Interviewer: What is the starting design, and how does it sit on its target?

The target is a DUF4314 domain-containing protein from a Deltaproteobacteria bacterium: MIDVSLKGVRCRAAQEIPDIDGTIGAATEGTIAYELEGEGGQLVNVCWDDGTRSLVSSEEIVITDAVTWQ

The binder is an antibody Fv: VH: QVQLVQSGAEVKKPGSSVKVSCKASGYTSTRRGIHWVRQAPGQGLEWIGWIYPKFGATEYNEKFKGKATITADESTNTAYMELSSLRSEDTAVYYCARRGQRLDEDYWGQGTLVTVSS VL: DIQMTQSPSTLSASVGDRVTITCRSSQSITFGGGNNFLEWYQQKPGKAPKLLIYKASNLQSGVPARFSGSGSGTEFTLTISSLQPDDFATYYCFQDWGKEYTFGQGTKVEVK

The two are predicted to dock like this:
């Protein structure tokens, strides 16, 4: 892939993602708003379907646009 | 309850710098961003940038790149914004704000007036 | 970055009037699932902004039902169905879809 952007791509939480203000449950679905480079590697900002927004590592989510076929 | 408490008003000379603090009470550091917004007298709101302290990630409005530097100290739940090479047009109230994890959570600091005059 | 343009810039109105404020974005801030990354804020002099509406149409807790939001894509509307004395304020739309977030320039609603 020459030019790949995750902006607008569907995803879900790979497992429960703990946070001080509330845990994002496993399999919660969302949409990637943008990608970032953090100190510990690549990060994504996810807008969850419940209306919340989190910054997570790419390992904490599973891309579902490519997985949703058939 | 979450509160954002900002440092007090500042009067500065042109060419100097200022560092405004924003301490969050009722929180420890999380996956949440803190952002900075300014409002010059009689003007609208301008977004300056955000920081996610847990991840050390920042992003800036292009207009403020090189002018503003946003940092955070996770151990004290405090975010900072430093403005360099101050000019009179930097006179404004500066707000910090935190987007909540839940839909109905949006918190703003009380604002810090920075006045730049000779 | 995404430009946000409000109209009108100033609006004179009386208590009881229906007030409509429009916000346009330079590119779509709606994506799969119909999610709109647009918020409306109210601000009174000397005070921090107060969130009224998130995701274009959802009322923030504690906000009176006379406020409503609508729109998608690049055009969004805030409506106050029957203006009250407490509603004279400046209103801002705000997008948080891009990396750089953007406010509209504001709409001042003032007493006629």
């Amino acid at each position: 892939m020459i030019d790949v952007s995750l902006k607008g791509v569907r995803c879900r939480a790979a497992q429960e993602i703990p946070d001080i203000d509330g845990t994002i449950g496993a399999a919660t679905e969302g949409t990637i708003a943008y990608e970032l480079e953090g100190e510990g590697g690549q990060l994504v900002n996810v807008c969850w379907d419940d209306g919340t927004r989190s910054l997570v590592s790419s390992e904490e989510i599973v891309i579902t646009d490519a997985v949703t076929w058939q | 309850q979450v509160q954002l408490v900002q440092s007090g008003a500042e009067v500065k000379k042109p060419g100097s710098s200022v560092k405004v603090s924003c301490k969050a009470s009722g929180y420890t550091s999380t996956r949440r961003g803190i952002h900075w917004v300014r409002q010059a007298p009689g003007q609208g709101l301008e977004w300056i940038g955000w920081i996610y302290p847990k991840f050390g990630a920042t992003e800036y409005n292009e207009k403020f790149k090189g002018k503003a530097t946003i940092t955070a100290d996770e151990s004290t739940n405090t975010a900072y914004m430093e403005l360099s090479s101050l000019r009179s047009e930097d006179t404004a109230v500066y707000y910090c704000a935190r987007r909540g994890q839940r839909l109905d959570e949006d918190y703003w600091g009380q604002g810090t007036l920075v006045t730049v005059s000779s | 970055d995404i430009q946000m343009t409000q109209s009108p810039s100033t609006l004179s109105a009386s208590v009881g009037d229906r007030v409509t404020i429009t916000c346009r974005s330079s590119q779509s801030i709606t994506f799969g699932g119909g999610n709109n990354f647009l918020e409306w804020y109210q601000q009174k002099p000397g005070k921090a902004p107060k969130l009224l509406i998130y995701k274009a149409s959802n009322l923030q807790s504690g906000v009176p039902a006379r406020f409503s939001g609508s729109g998608s894509g690049t055009e969004f509307t805030l409506t106050i169905s029957s203006l009250q004395p407490d509603d004279f304020a400046t209103y801002y739309c705000f997008q948080d879809w891009g990396k750089e977030y953007t406010f509209g320039q504001g709409t001042k609603v003032e007493v006629k």

Designer: The structures and binding outcomes are all predictions, with no affinity measurements behind them. H: and L: mark the heavy and light chains, each numbered sequentially, and unprefixed residues are the target's.

H:Trp50, H:Tyr52 and H:Phe55 cover a strand surface formed by Tyr34, Leu36, Leu43 and Leu55. H:Arg31 and H:Arg32 form salt bridges with Glu60 and Asp21, respectively. The light chain reaches from Lys7 to Cys47 and Arg53.

Interviewer: What does L:Asp96→Ser do in CDR-L3?

Designer: It ranks about level with the parent sequence, the best design so far, which stays. Serine keeps the backbone hydrogen bond to Arg53 and trades the salt bridge for another hydrogen bond, so the charge seems dispensable.

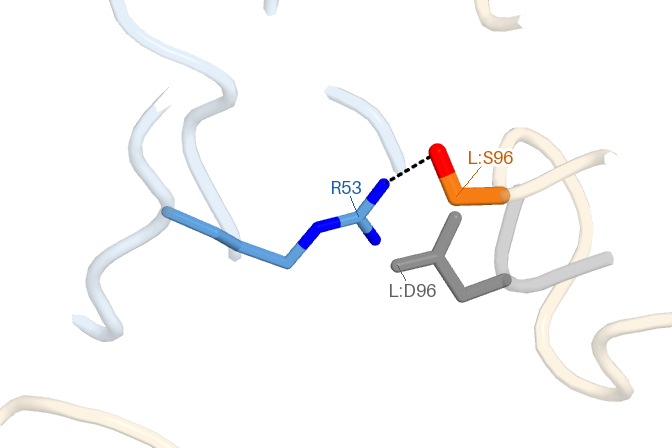
L:Asp96→Ser beside Arg53, with the old side chain gray, the new one orange and the target blue. Each close-up shows one of several predicted models, with close polar atoms joined by dashes; the discussion ignores those that don't recur across predictions.

Interviewer: And H:Gln101→Leu, in CDR-H3?

Designer: The prediction hardly moves. Glutamine packs on Asp21, whereas leucine rests on Gly22, and H:Arg98 gains a salt bridge with Asp21. The rearrangement brings no net advantage and is not kept.

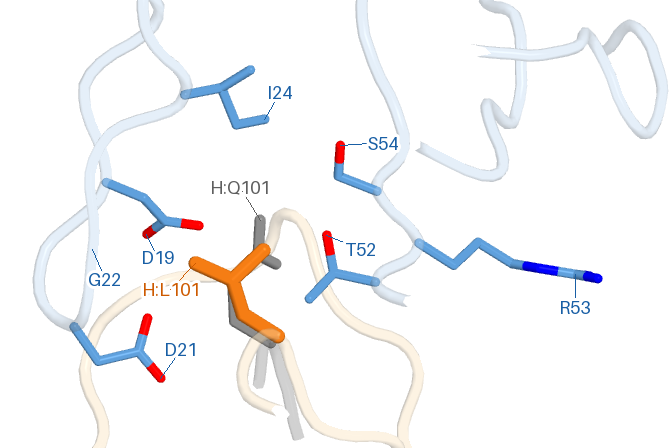
H:Gln101→Leu with Asp21, Gly22 and Arg53.

Interviewer: How about H:Arg31→Ser + H:Phe55→Ile + H:Gly56→Leu?

Designer: This mutant is predicted to bind worse, and it has no reliable placement on the target. It removes the arginine that pairs with Glu60 and the ring covering Leu43 and Leu55, while adding bulk at a glycine. Any of these could contribute.

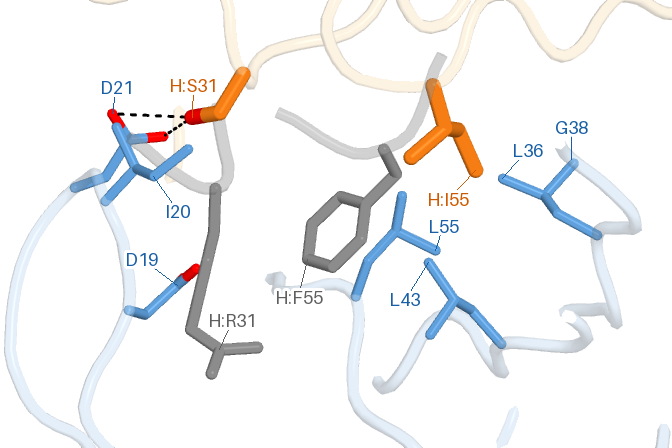
H:Phe55→Ile and H:Arg31→Ser with Asp19, Leu43 and Leu55.

Interviewer: What about H:Arg31→Ile alone, in CDR-H1?

Designer: It scores about even with the parent sequence. Isoleucine makes no lasting contact, giving up Asp19, the Leu55 backbone and Glu60. H:Arg98 picks up a salt bridge with Asp21, which may compensate. The parent sequence is retained.

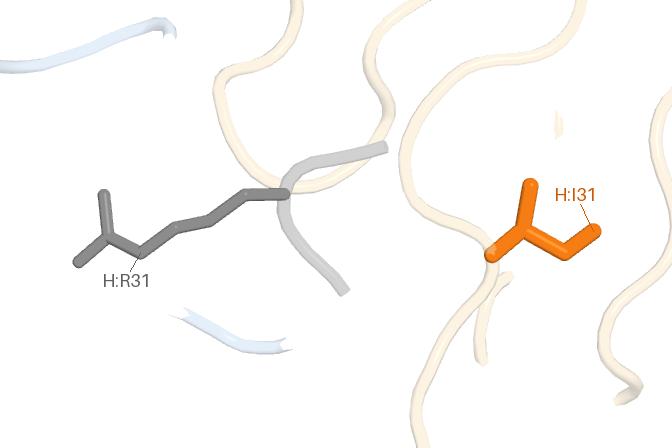
H:Arg31→Ile, with the old binder laid onto the new pose and no target residue near enough to draw.

Interviewer: What happens with L:Asp96→Tyr?

Designer: The calculation disfavors it and finds no dependable pose. Since serine is tolerated, lost charge is an unlikely explanation. The large ring may simply not fit beside Arg53.

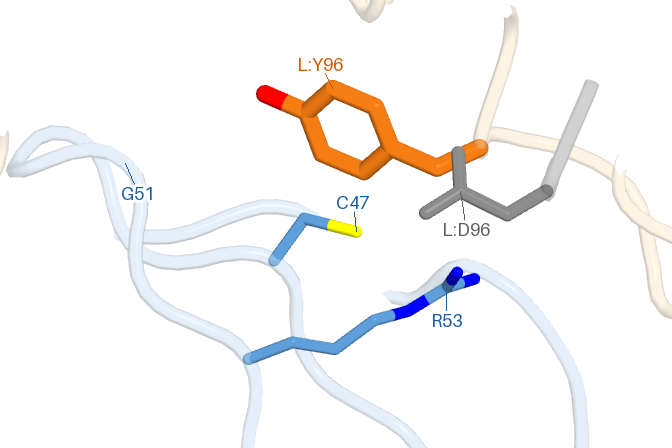
L:Asp96→Tyr with Cys47, Gly51 and Arg53.

Interviewer: And L:Asp96→Thr?

Designer: It ties with the parent sequence, roughly, and is set aside. Like serine, threonine hydrogen-bonds to Arg53 and preserves the backbone bond. Small polar side chains appear interchangeable here.

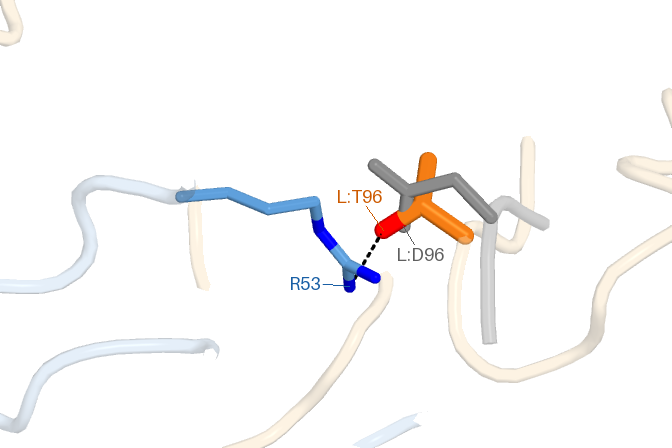
L:Asp96→Thr beside Arg53.

Interviewer: How does H:Tyr27→Thr + H:Trp50→Tyr + H:Tyr52→Pro fare?

Designer: It ranks lower, with an uncertain binding mode. In the parent sequence, H:Tyr27 hydrogen-bonds to Asp21, H:Trp50 covers Tyr34 and Leu36, and H:Tyr52 contacts Asn45 and Leu55. Reduced aromatic coverage or a loop distorted by proline could be responsible.

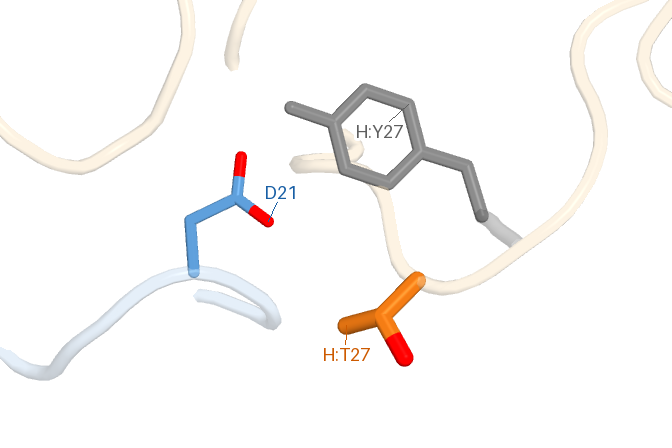
H:Tyr27→Thr near Asp21, with the mutant laid onto the earlier pose.

Interviewer: And H:Tyr52→Ile + H:Phe55→Val + L:Asp96→Tyr?

Designer: This mutant comes out behind in the prediction, again without a trustworthy pose. Both rings over Leu55 become smaller branched side chains, but L:Asp96→Tyr is already disfavored alone, so their share is unclear.

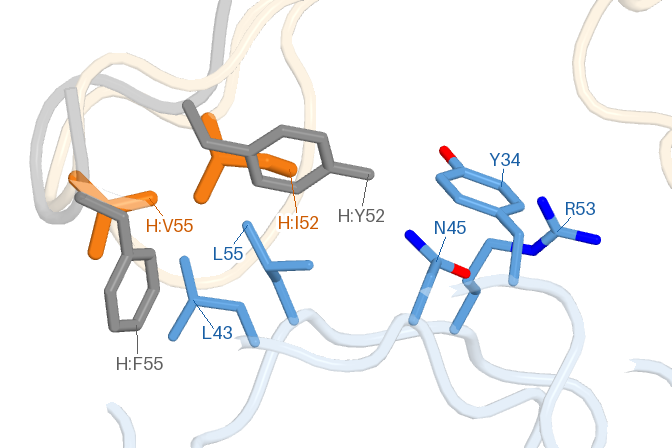
H:Phe55→Val and H:Tyr52→Ile with Leu43, Asn45 and Leu55.

Interviewer: What does H:Leu103→Asn do in CDR-H3?

Designer: It is predicted to bind far better and becomes the parent sequence. Leucine packs on Gly51, while asparagine only grazes Arg53. Elsewhere, L:Lys55 gains a hydrogen bond to the Gly51 backbone, L:Phe31 reaches Cys47 and H:Gln101 meets Ser54. The L:Asp96 salt bridge, the L:Tyr101 bond to Tyr34 and H:Tyr27's packing on Asp21 disappear.

Asparagine's own contact cannot explain the gain. Removing leucine may free the Gly51 backbone for a polar partner and let the interface resettle.

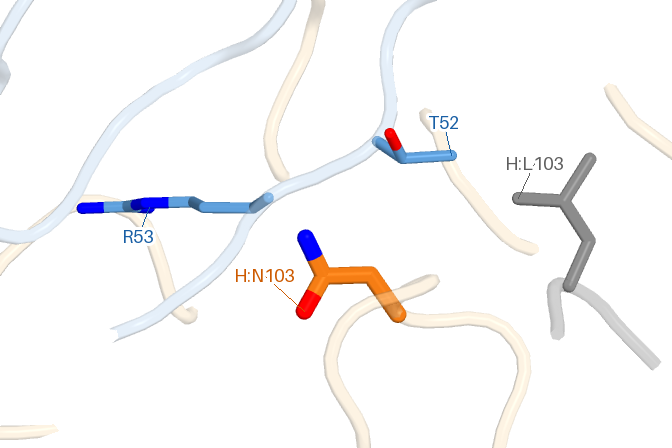
H:Leu103→Asn near Thr52 and Arg53, with the old binder laid onto the new pose.

Interviewer: How about L:Asn35→Phe, in CDR-L1?

Designer: That scores above the parent sequence and is carried forward. Asparagine packs on Cys47, whereas phenylalanine lies against Asp49, Asp50 and Gly51. Its flat ring probably covers more of this turn, helped by glycine's exposed backbone, although H:Gln101 loses its packing on Ser54.

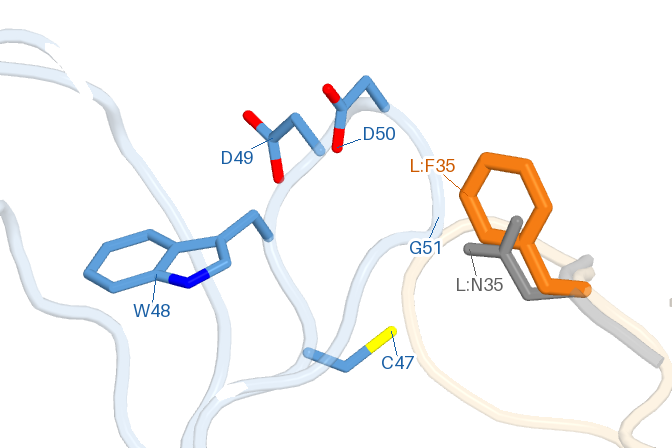
L:Asn35→Phe with Cys47, Asp49, Asp50 and Gly51.

Interviewer: What comes of H:Thr30→Lys + H:Tyr52→Ile + L:Gly98→Arg?

Designer: The mutant scores below the parent sequence. Threonine brushes Asp19, but lysine finds no stable partner. Isoleucine still packs on Leu55, and the new arginine puts positive charge near Lys7. Repulsion is plausible, though neither it nor the missing ring is tested separately.

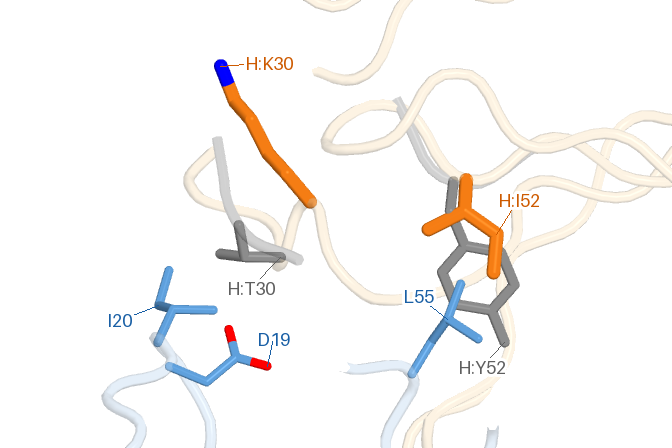
H:Tyr52→Ile and H:Thr30→Lys with Asp19, Ile20 and Leu55.

Interviewer: And H:Arg32→Tyr?

Designer: Predicted binding is essentially unchanged, so arginine stays. By this stage it forms salt bridges with Asp19 and Asp21, while tyrosine packs on Ile20 instead. Hydrophobic contact seems able to substitute for charge pairing on this loop.

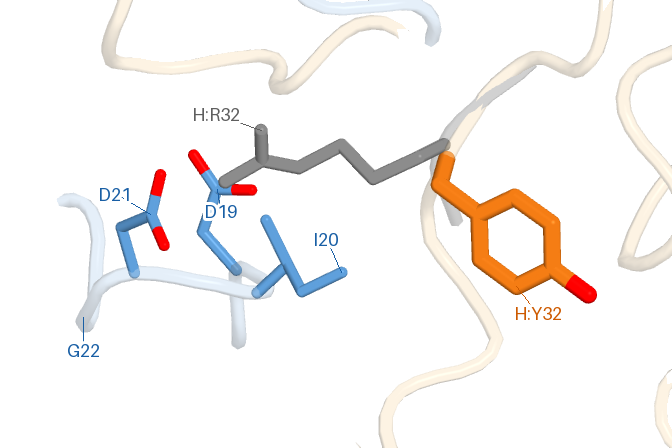
H:Arg32→Tyr with Asp19, Ile20 and Asp21.

Interviewer: What about H:Thr30→Gly + H:Gly56→Asn + L:Phe37→Leu?

Designer: It ranks much the same and is not adopted. Neither new heavy-chain residue holds a target contact, and leucine keeps Cys47 but loses Arg53. H:Trp50 and H:Tyr52 gain contacts with Tyr34, while L:Phe31 leaves Ile32 and L:Phe35 leaves Asp50. The changes may cancel.

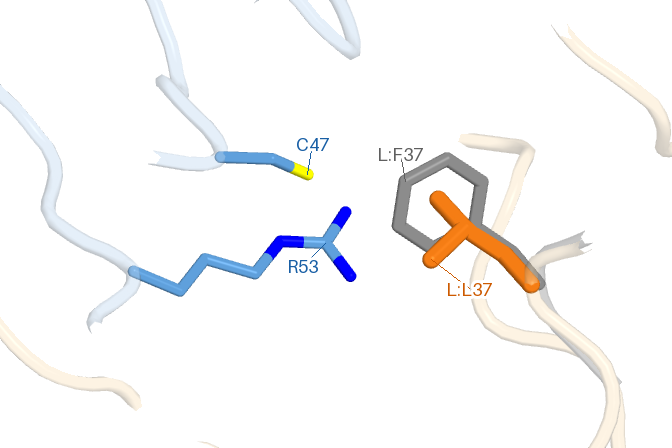
L:Phe37→Leu with Cys47 and Arg53, the old binder laid onto the new pose.

Interviewer: How does H:Tyr27→Phe + H:Arg31→Ile + L:Phe31→Leu do?

Designer: It is predicted to bind far worse, and no convincing pose emerges. In the parent sequence, L:Phe31 nestles among Lys7, Thr31, Ile32, Ala33 and Cys47, while H:Tyr27 only skims Ile20. That makes the lost light-chain ring a suspect. However, H:Arg31 contacts Ile17, Asp19 and Glu60, and its replacement may cost more now than it does in the starting design.

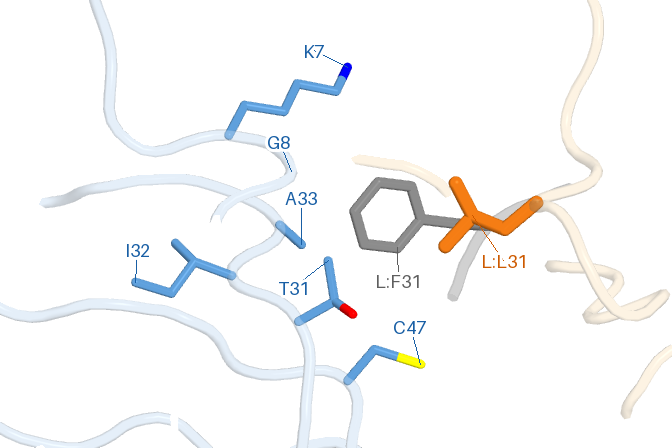
L:Phe31→Leu with Lys7, Thr31, Ile32, Ala33 and Cys47, the mutant laid onto the earlier pose.

Interviewer: And H:Gly33→Tyr + H:Gln101→Pro + H:Arg102→Gln?

Designer: The calculation favors this mutant, and all three replacements are kept. Where glycine has no steady contact, tyrosine hydrogen-bonds to Tyr34 and Asn45. Proline turns the glancing contacts of H:Gln101 into packing on Ile20 and Asp21, with a backbone-to-backbone hydrogen bond to Arg53. H:Gln102 packs on Thr52 as arginine does. Tyrosine's reach and proline's rigidity may both help, but the credit cannot be divided.

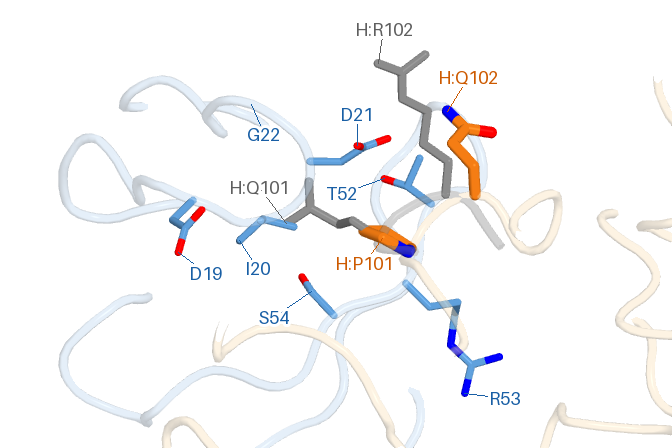
H:Gln101→Pro and H:Arg102→Gln with Ile20, Asp21, Thr52 and Arg53.

Interviewer: Which design is best overall?

Designer: That last mutant ranks far higher than the start, with a confidently modelled interface. It carries H:Gly33→Tyr + H:Gln101→Pro + H:Arg102→Gln + H:Leu103→Asn + L:Asn35→Phe.

Its sequence is: VH: QVQLVQSGAEVKKPGSSVKVSCKASGYTSTRRYIHWVRQAPGQGLEWIGWIYPKFGATEYNEKFKGKATITADESTNTAYMELSSLRSEDTAVYYCARRGPQNDEDYWGQGTLVTVSS VL: DIQMTQSPSTLSASVGDRVTITCRSSQSITFGGGFNFLEWYQQKPGKAPKLLIYKASNLQSGVPARFSGSGSGTEFTLTISSLQPDDFATYYCFQDWGKEYTFGQGTKVEVK

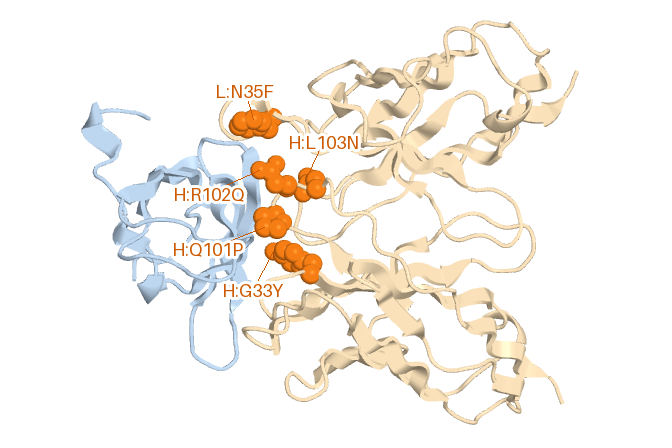
The final complex, with the target pale blue, the binder pale orange and side chains that differ from the start as orange spheres.

Interviewer: So what does this target want from a binder?

Designer: The clearest predicted preferences are around Gly51: polar asparagine over leucine at H:103, and phenylalanine at L:35 against the turn. The best design also has H:Tyr33 bonding to Tyr34 and Asn45, and H:Pro101 meeting the Arg53 backbone, supported only as a set with H:Gln102.

The predictions favor keeping the rings of H:Tyr52 and H:Phe55 over Leu55, and L:Phe31 against Thr31 through Ala33, although that evidence comes from combined replacements. Arginines at H:31 and H:32 suit the nearby acidic residues, but each can be replaced in at least one setting. L:96 accepts small polar side chains, charged or not. The things to avoid are a bulky ring there and, more tentatively, added positive charge at L:98 beside Lys7.